The target is a bacterial BON domain-containing protein.

Target sequence: MIRDTESNGIYQIRVGGHLGAQWADWFEGLTVTLEDNGDTLLTGSVKDQATLHGLIKKVRDLGMPLISVTRMKSNQE

Starting minibinder sequence: SIEEIIAEAKANGNALVAIIKDDGSVYILEYYKNEDGNPVISAAYNGEIIAELPAKDEDQFYELLLSMLDNEGDWEKVLEEYLAQQ

Predicted starting complex, target first:
């Protein structure tokens, strides 16, 4: 099975508000950056679309405003 | 500018998401109420509004967002299919 070669993107998900420490395990595998402007930036590799959907659902479930989803440079070379 | 669109949406309390692709192009979805008080979704491509879509609620906004994320490169088809379901 060939999987993840086209889905291994680096994503940056920006949400409004600072993520409380009790929620950090929800986003395990991502680097969590709490910004001075009050936003939280979630950065890291997302292996497939189902994982990406789950991250976005978690943000919505927490009631935090989703501000942006950025797919950074693909590692396709 | 894309930064201005994002700042205006935050100032107005609108739900907004920017999707930034590998090649630097930017899609912005914004959920807000129009002049008549009806919820709508606007879609912009690199700062230019390309569609205004009817919506019943914020759930439809998130469904469209997820469909666009699933179909990178085919956003026009996703928008057309959304309209056909309305």
């Amino acid at each position: 099975m060939i999987r993840d070669t086209e889905s291994n993107g680096i994503y940056q998900i920006r949400v409004g508000g600072h993520l409380g420490a009790q929620w950090a395990d929800w986003f395990e595998g991502l680097t969590v950056t709490l910004e001075d402007n009050g936003d939280t930036l979630l950065t890291g590799s997302v292996k497939d679309q189902a994982t990406l959907h789950g991250l976005i659902k978690k943000v919505r479930d927490l009631g935090m405003p989703l501000i942006s989803v950025t797919r950074m440079k693909s590692n396709q070379e | 500018s894309i930064e201005e669109i994002i700042a205006e949406a935050k100032a107005n309390g609108n739900a907004l998401v920017a999707i930034i692709k590998d090649d630097g192009s930017v899609y912005i979805l914004e959920y807000y109420k129009n002049e008549d008080g009806n919820p709508v979704i606007s879609a912009a491509y690199n700062g230019e509004i390309i569609a205004e879509l009817p919506a019943k609620d914020e759930d439809q906004f998130y469904e469209l967002l997820l469909s666009m994320l699933d179909n990178e490169g085919d956003w026009e088809k996703v928008l057309e299919e959304y309209l056909a379901q309305q």

Every structure and every effect on binding described here is a computational prediction, not a measurement.

## Mutant 1

Are the binder substitutions D22E and L66F together a gain, a loss or neutral for binding? They are a predicted gain, and this mutant becomes the reference, the design on which further substitutions are made.

In a binder loop, Asp22 forms a salt bridge with target Arg71, whereas the longer Glu22 hydrogen-bonds to the backbone of target Ser74. On the binder's second helix, Phe66 keeps leucine's contacts with target His53 and Ile56 and also reaches Lys57. The ring plausibly covers the target helix better, though either substitution could account for the gain.

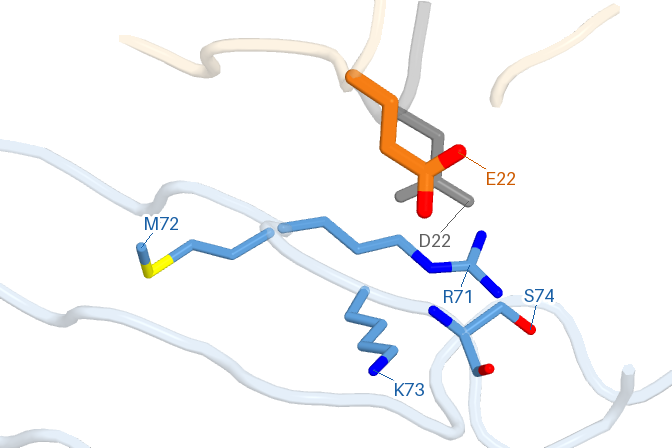
D22E beside target Arg71, Met72, Lys73 and Ser74, with the old side chain gray, the new one orange and the target's residues blue. The close-ups each come from a single predicted structure, whose polar contacts are dashed; the discussion ignores those that don't recur across predictions.

## Mutant 2

Is binding weaker or stronger with E3I and A7K? It is predicted to be stronger, and both join the reference.

Neither original residue, on the binder's first helix, touches the target steadily. Now Ile3 rests against target Arg14, and Lys7 pairs its positive charge with target Asp39. Binder Lys10 also gains contact with target Pro65, while binder Ala18 loses target Ser68. The benefit probably comes from engaging more of this helix.

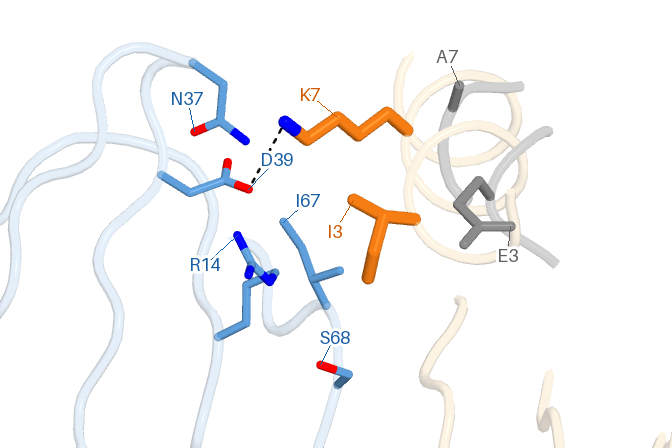
E3I and A7K with target Arg14, Asn37, Asp39, Ile67 and Ser68.

## Mutant 3

Does F66V compromise binding relative to the reference? Yes, severely in the prediction, so Phe66 stays.

Valine touches target His53 but loses Ile56 and Lys57. Binder Tyr62 also parts from target Ile56, and binder Glu22 loses its hydrogen bond to target Ser74. Being hydrophobic is apparently not enough here without the reach to span the patch.

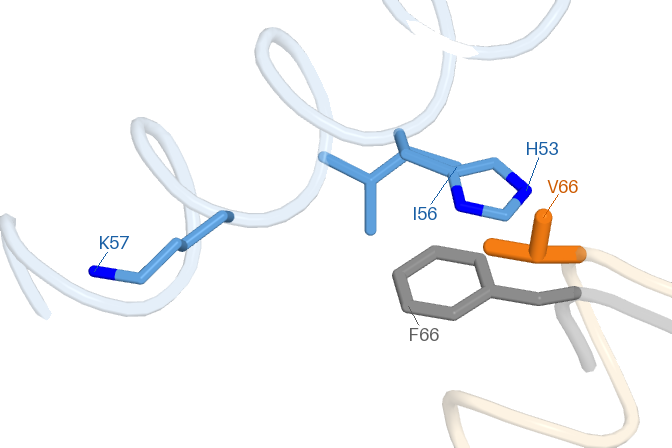
F66V with target His53, Ile56 and Lys57.

## Mutant 4

Does binding go up, go down or stay flat after V17A? Predicted binding goes down, and Val17 is kept.

On the binder's first strand, Val17 sits against target Leu66. Alanine, two methyl groups smaller, only grazes target Leu66, Ile67 and Ser68. This suggests that side-chain packing adds to the backbone hydrogen bonds joining this strand to the target.

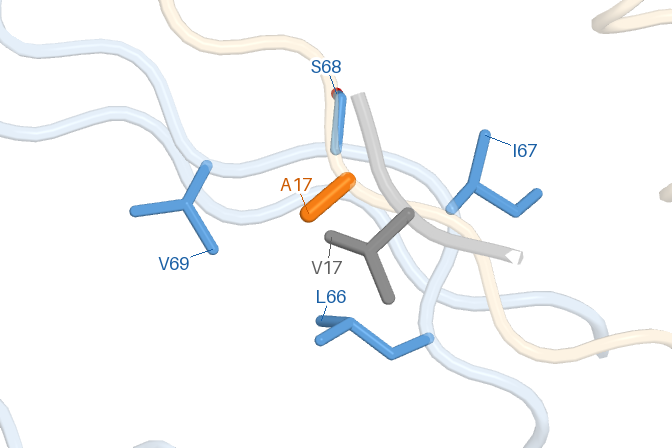
V17A with target Leu66, Ile67, Ser68 and Val69.

## Mutant 5

Is N12K with G73F an upgrade over the reference? No, it is a predicted downgrade, and the pair is set aside.

Binder position 12 lies in the first helix and position 73 in a loop. Neither has a lasting contact with the target before or after, so the contacts do not explain the decline.

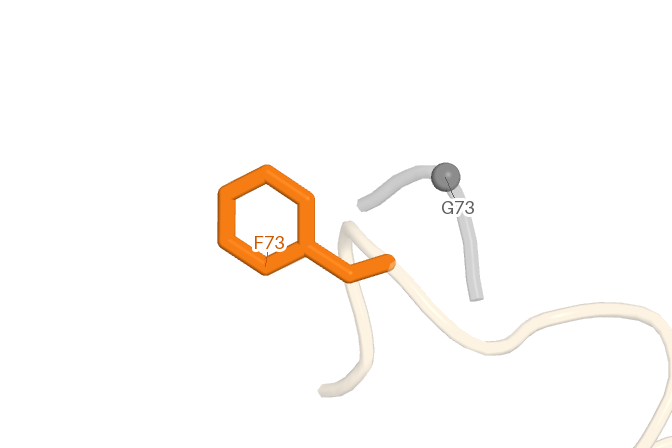
G73F, with no target residue near enough to draw.

## Mutant 6

Does the F66T mutant bind more tightly than the reference? No, its predicted binding is far weaker, and the reference stands.

Binder Phe66 spans target His53, Ile56 and Lys57, but with threonine the binder cannot be placed reliably. Threonine has valine's short, branched shape with a polar hydroxyl, and so probably makes a poor replacement for a broad nonpolar ring.

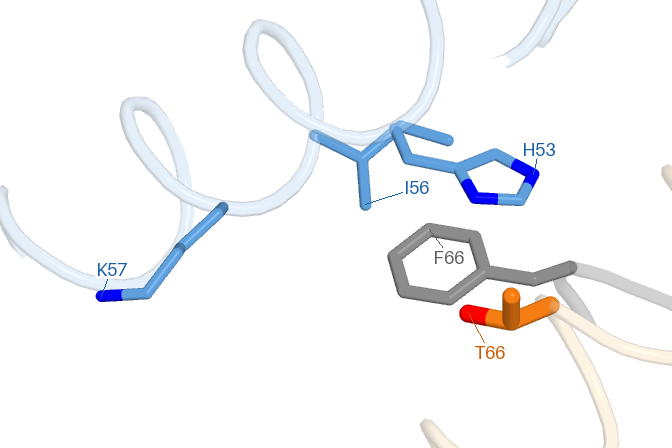
F66T with target His53, Ile56 and Lys57.

## Mutant 7

Is K7Y a gain, a loss or neutral for binding? It is a large predicted loss, so Lys7 remains.

Tyrosine cannot reproduce the salt bridge from the binder's first helix to target Asp39, and no dependable complex emerges. The starting design docks with alanine here, so lost charge may be only part of the cause: the bulky ring may also fit badly.

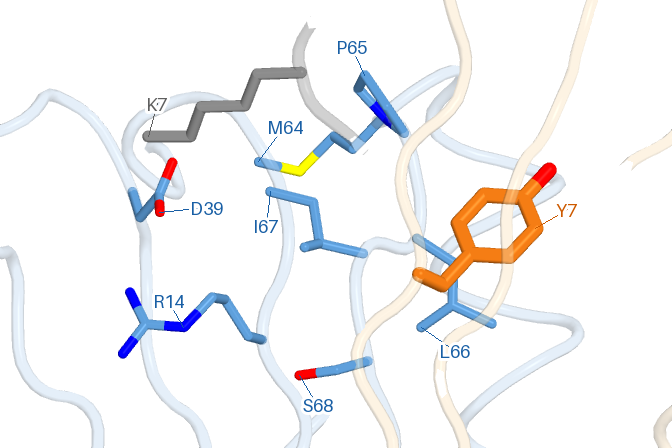
The K7Y mutant laid onto the earlier design's pose, with target Arg14, Asp39, Met64, Pro65, Leu66, Ile67 and Ser68.

## Mutant 8

Is the binder weaker or stronger with F66M? It is modelled as weaker, though less drastically than with valine or threonine, and Phe66 is retained.

Met66 holds target His53 and Ile56 but misses Lys57, as the original leucine does. Binder Glu22 also loses contact with target Lys73. A long, flexible hydrophobic chain seems to replace only part of the ring's packing.

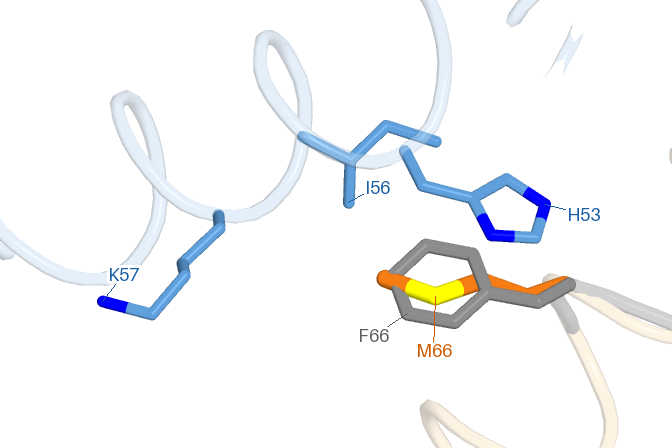
F66M with target His53, Ile56 and Lys57.

## Mutant 9

Does L69F compromise binding? Yes, computed binding falls sharply, and the substitution is dropped.

Leu69, on the binder's second helix, nestles against target Leu52 and Val69, where a helix meets a strand. With phenylalanine, the binder's placement becomes uncertain. The same exchange is welcome at binder position 66, but this site probably has less room for a ring.

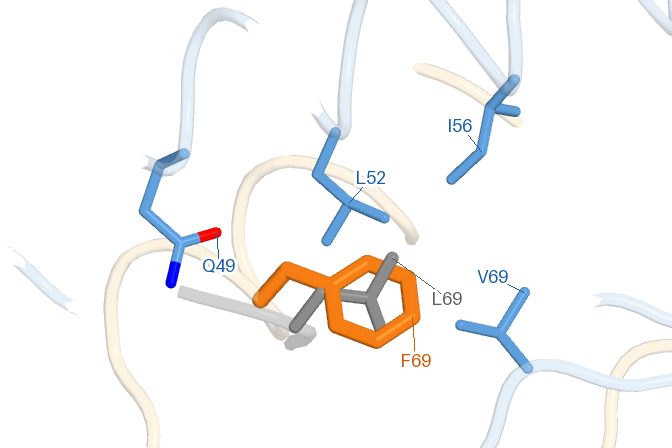
L69F with target Gln49, Leu52, Ile56 and Val69.

## Mutant 10

Is binding up, down or flat after Y62G and F66I? It is predicted to be far down, and neither is kept.

In the reference, binder Tyr62 lies against target Ile56 and Arg60, one helical turn from binder Phe66. Without the two rings, no reliable binding arrangement is found. Glycine removes a side chain and tends to destabilize helices, while isoleucine branches near the backbone as valine does. Either or both could be responsible.

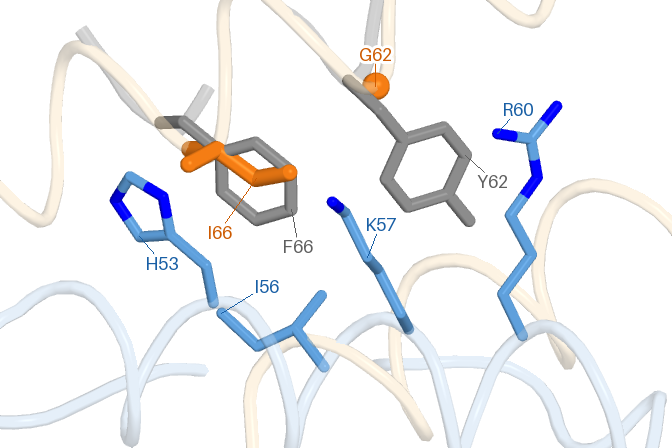
The Y62G and F66I mutant laid onto the earlier design's pose, with target His53, Ile56, Lys57 and Arg60.

## Mutant 11

Are K7N, K10L and D59Y together an upgrade? No, they are a steep predicted downgrade, leaving the reference unchanged.

Binder Lys7 and Asp59 form salt bridges with target Asp39 and Arg60, respectively. Binder Lys10 lies along target Pro65 and Ile67 and hydrogen-bonds to the target's Leu66 backbone. None of the replacements holds a steady contact. Binder Ile3 and Ile6 also release target Arg14 and Ile67, and binder Ile20 loses its backbone hydrogen bond to target Arg71. The charged residues may help seat both helices, but their individual shares are unknown.

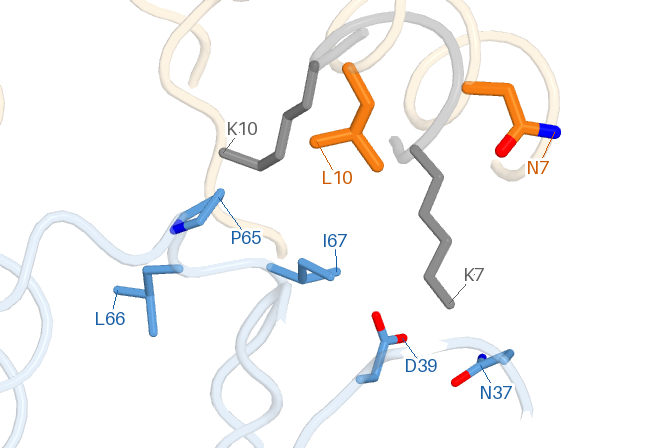
K7N and K10L with target Asn37, Asp39, Pro65, Leu66 and Ile67.

## Mutant 12

Does the binder hold on more tightly with E22H and E72D? No, binding is expected to be much weaker, so both loop glutamates stay.

Glu22 contacts target Lys73 and the Ser74 backbone, whereas His22 merely brushes target Arg71. Asp72 preserves the salt bridge to that arginine. Farther away, binder Ile3 and Lys7 lose target Arg14 and Asp39, binder Lys10 trades target Pro65 for Asp39, and binder Ile19 picks up target Ser68 and Val69. The binder appears to shift, an effect that cannot be assigned to either substitution alone.

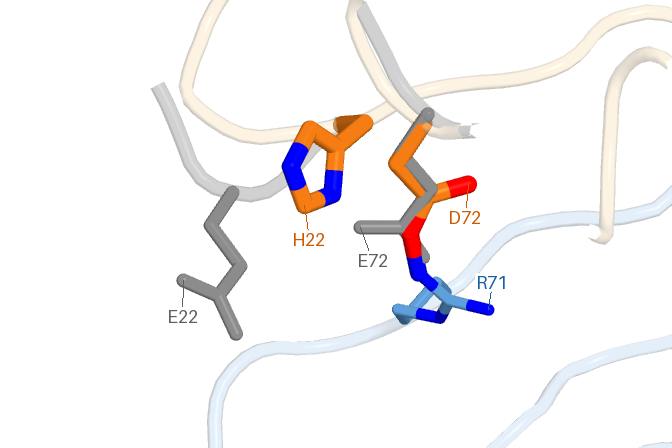
E22H and E72D near target Arg71, with the old binder laid onto the new pose.

## Mutant 13

Does F66N count as a gain, a loss or neutral? It is a heavy computed loss and is discarded.

Asparagine replaces the ring covering target His53, Ile56 and Lys57 with a small polar amide, and no trustworthy complex results. As with threonine, the likely problem is too little nonpolar surface against the target helix.

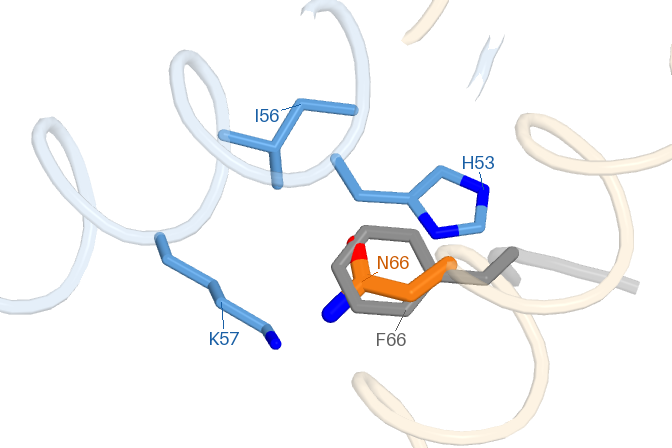
The F66N mutant laid onto the earlier design's pose, with target His53, Ile56 and Lys57.

## Mutant 14

Is binding weaker or stronger with E58R and L69K? It is predicted to be far weaker, and the reference holds.

Binder Glu58 only skims target Arg60, while binder Leu69 meets target Leu52 and Val69. The mutant cannot be positioned with confidence. Burying lysine's charge among hydrophobic residues is a plausible cause, although Arg58 might also repel target Arg60.

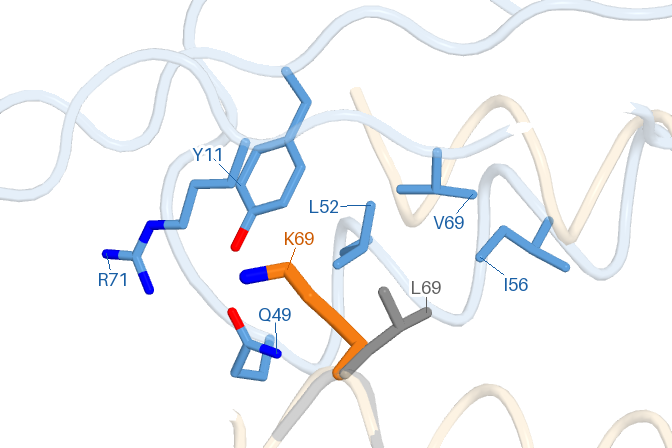
L69K, with the mutant laid onto the earlier design's pose beside target Tyr11, Gln49, Leu52, Ile56, Val69 and Arg71.

## Mutant 15

Does I6V compromise binding relative to the reference? No, it is a predicted improvement and becomes the new reference.

On the binder's first helix, both isoleucine and valine lean on target Ile67. The smaller side chain may settle there more easily, but the unchanged contacts offer no clear explanation.

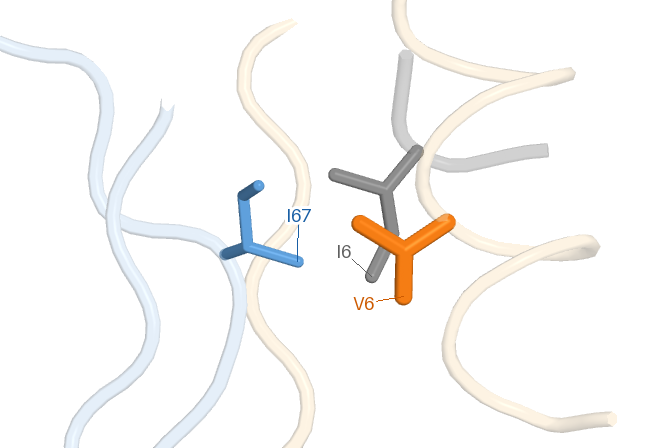
I6V with target Ile67.

## Mutant 16

Is binding up, down or flat after L16A, M68V and G73F? Predicted binding is up, and all three are carried forward.

On the binder's first strand, Leu16 grazes target Leu66 and Ile67, and Ala16 grazes only the former. Binder position 68 has no steady contact either way. Phe73 now lies against target Arg71, which glycine does not engage, and aromatic rings often pair well with arginine. Yet G73F makes no such contact alongside N12K, so its value may depend on context, and it cannot take sole credit.

Elsewhere, binder Lys7 and Val17 gain contacts with target Ile67 and Ser68, respectively. Less favorably, binder Glu22 loses its hydrogen bond to target Ser74, and binder Lys21 approaches the like charge of target Arg71.

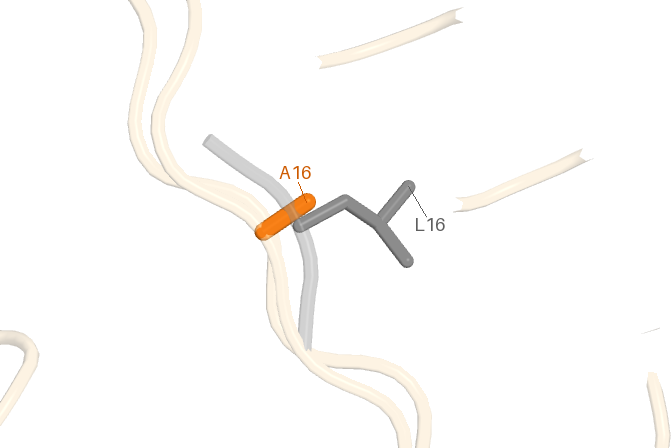
L16A, with no target residue near enough to draw.

## What the target asks of a binder

Mutant 16 is the best design overall, with a confidently modelled interface and predicted binding far better than at the start. It carries E3I, I6V, A7K, L16A, D22E, L66F, M68V and G73F.

Final sequence: SIIEIVKEAKANGNAAVAIIKEDGSVYILEYYKNEDGNPVISAAYNGEIIAELPAKDEDQFYELLFSVLDNEFDWEKVLEEYLAQQ

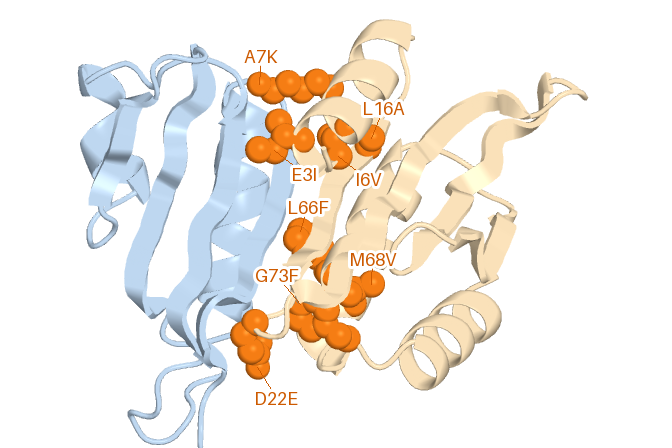
The whole final complex, with the target pale blue, the binder pale orange and side chains that differ from the start as orange spheres.

The predictions favor a binder strand paired with the target's strand, using the backbones of binder Ala18 and Ile20 to bond with target Ile67, Val69 and Arg71. Beside them, binder position 17 does better with valine than with alanine.

Against the target helix, they favor broad hydrophobic coverage from binder Tyr62 and Phe66 around target Ile56, with binder Leu69 fitted against target Leu52 and Val69. On the binder's first helix, they favor aliphatic Ile3 and Val6 and the long, positive side chains of Lys7 and Lys10.

Complementary charges surround this core: binder Lys7 meets target Asp39, binder Asp59 meets target Arg60, and binder Glu22 and Glu72 both end up paired with target Arg71, which binder Phe73 also touches.

The predictions argue against short or polar side chains at binder position 66, an aromatic ring at 7 or 69, and probably a charge at 69. They also disfavor removing the charges at 7, 10 and 59 together, or combining histidine at 22 with aspartate at 72.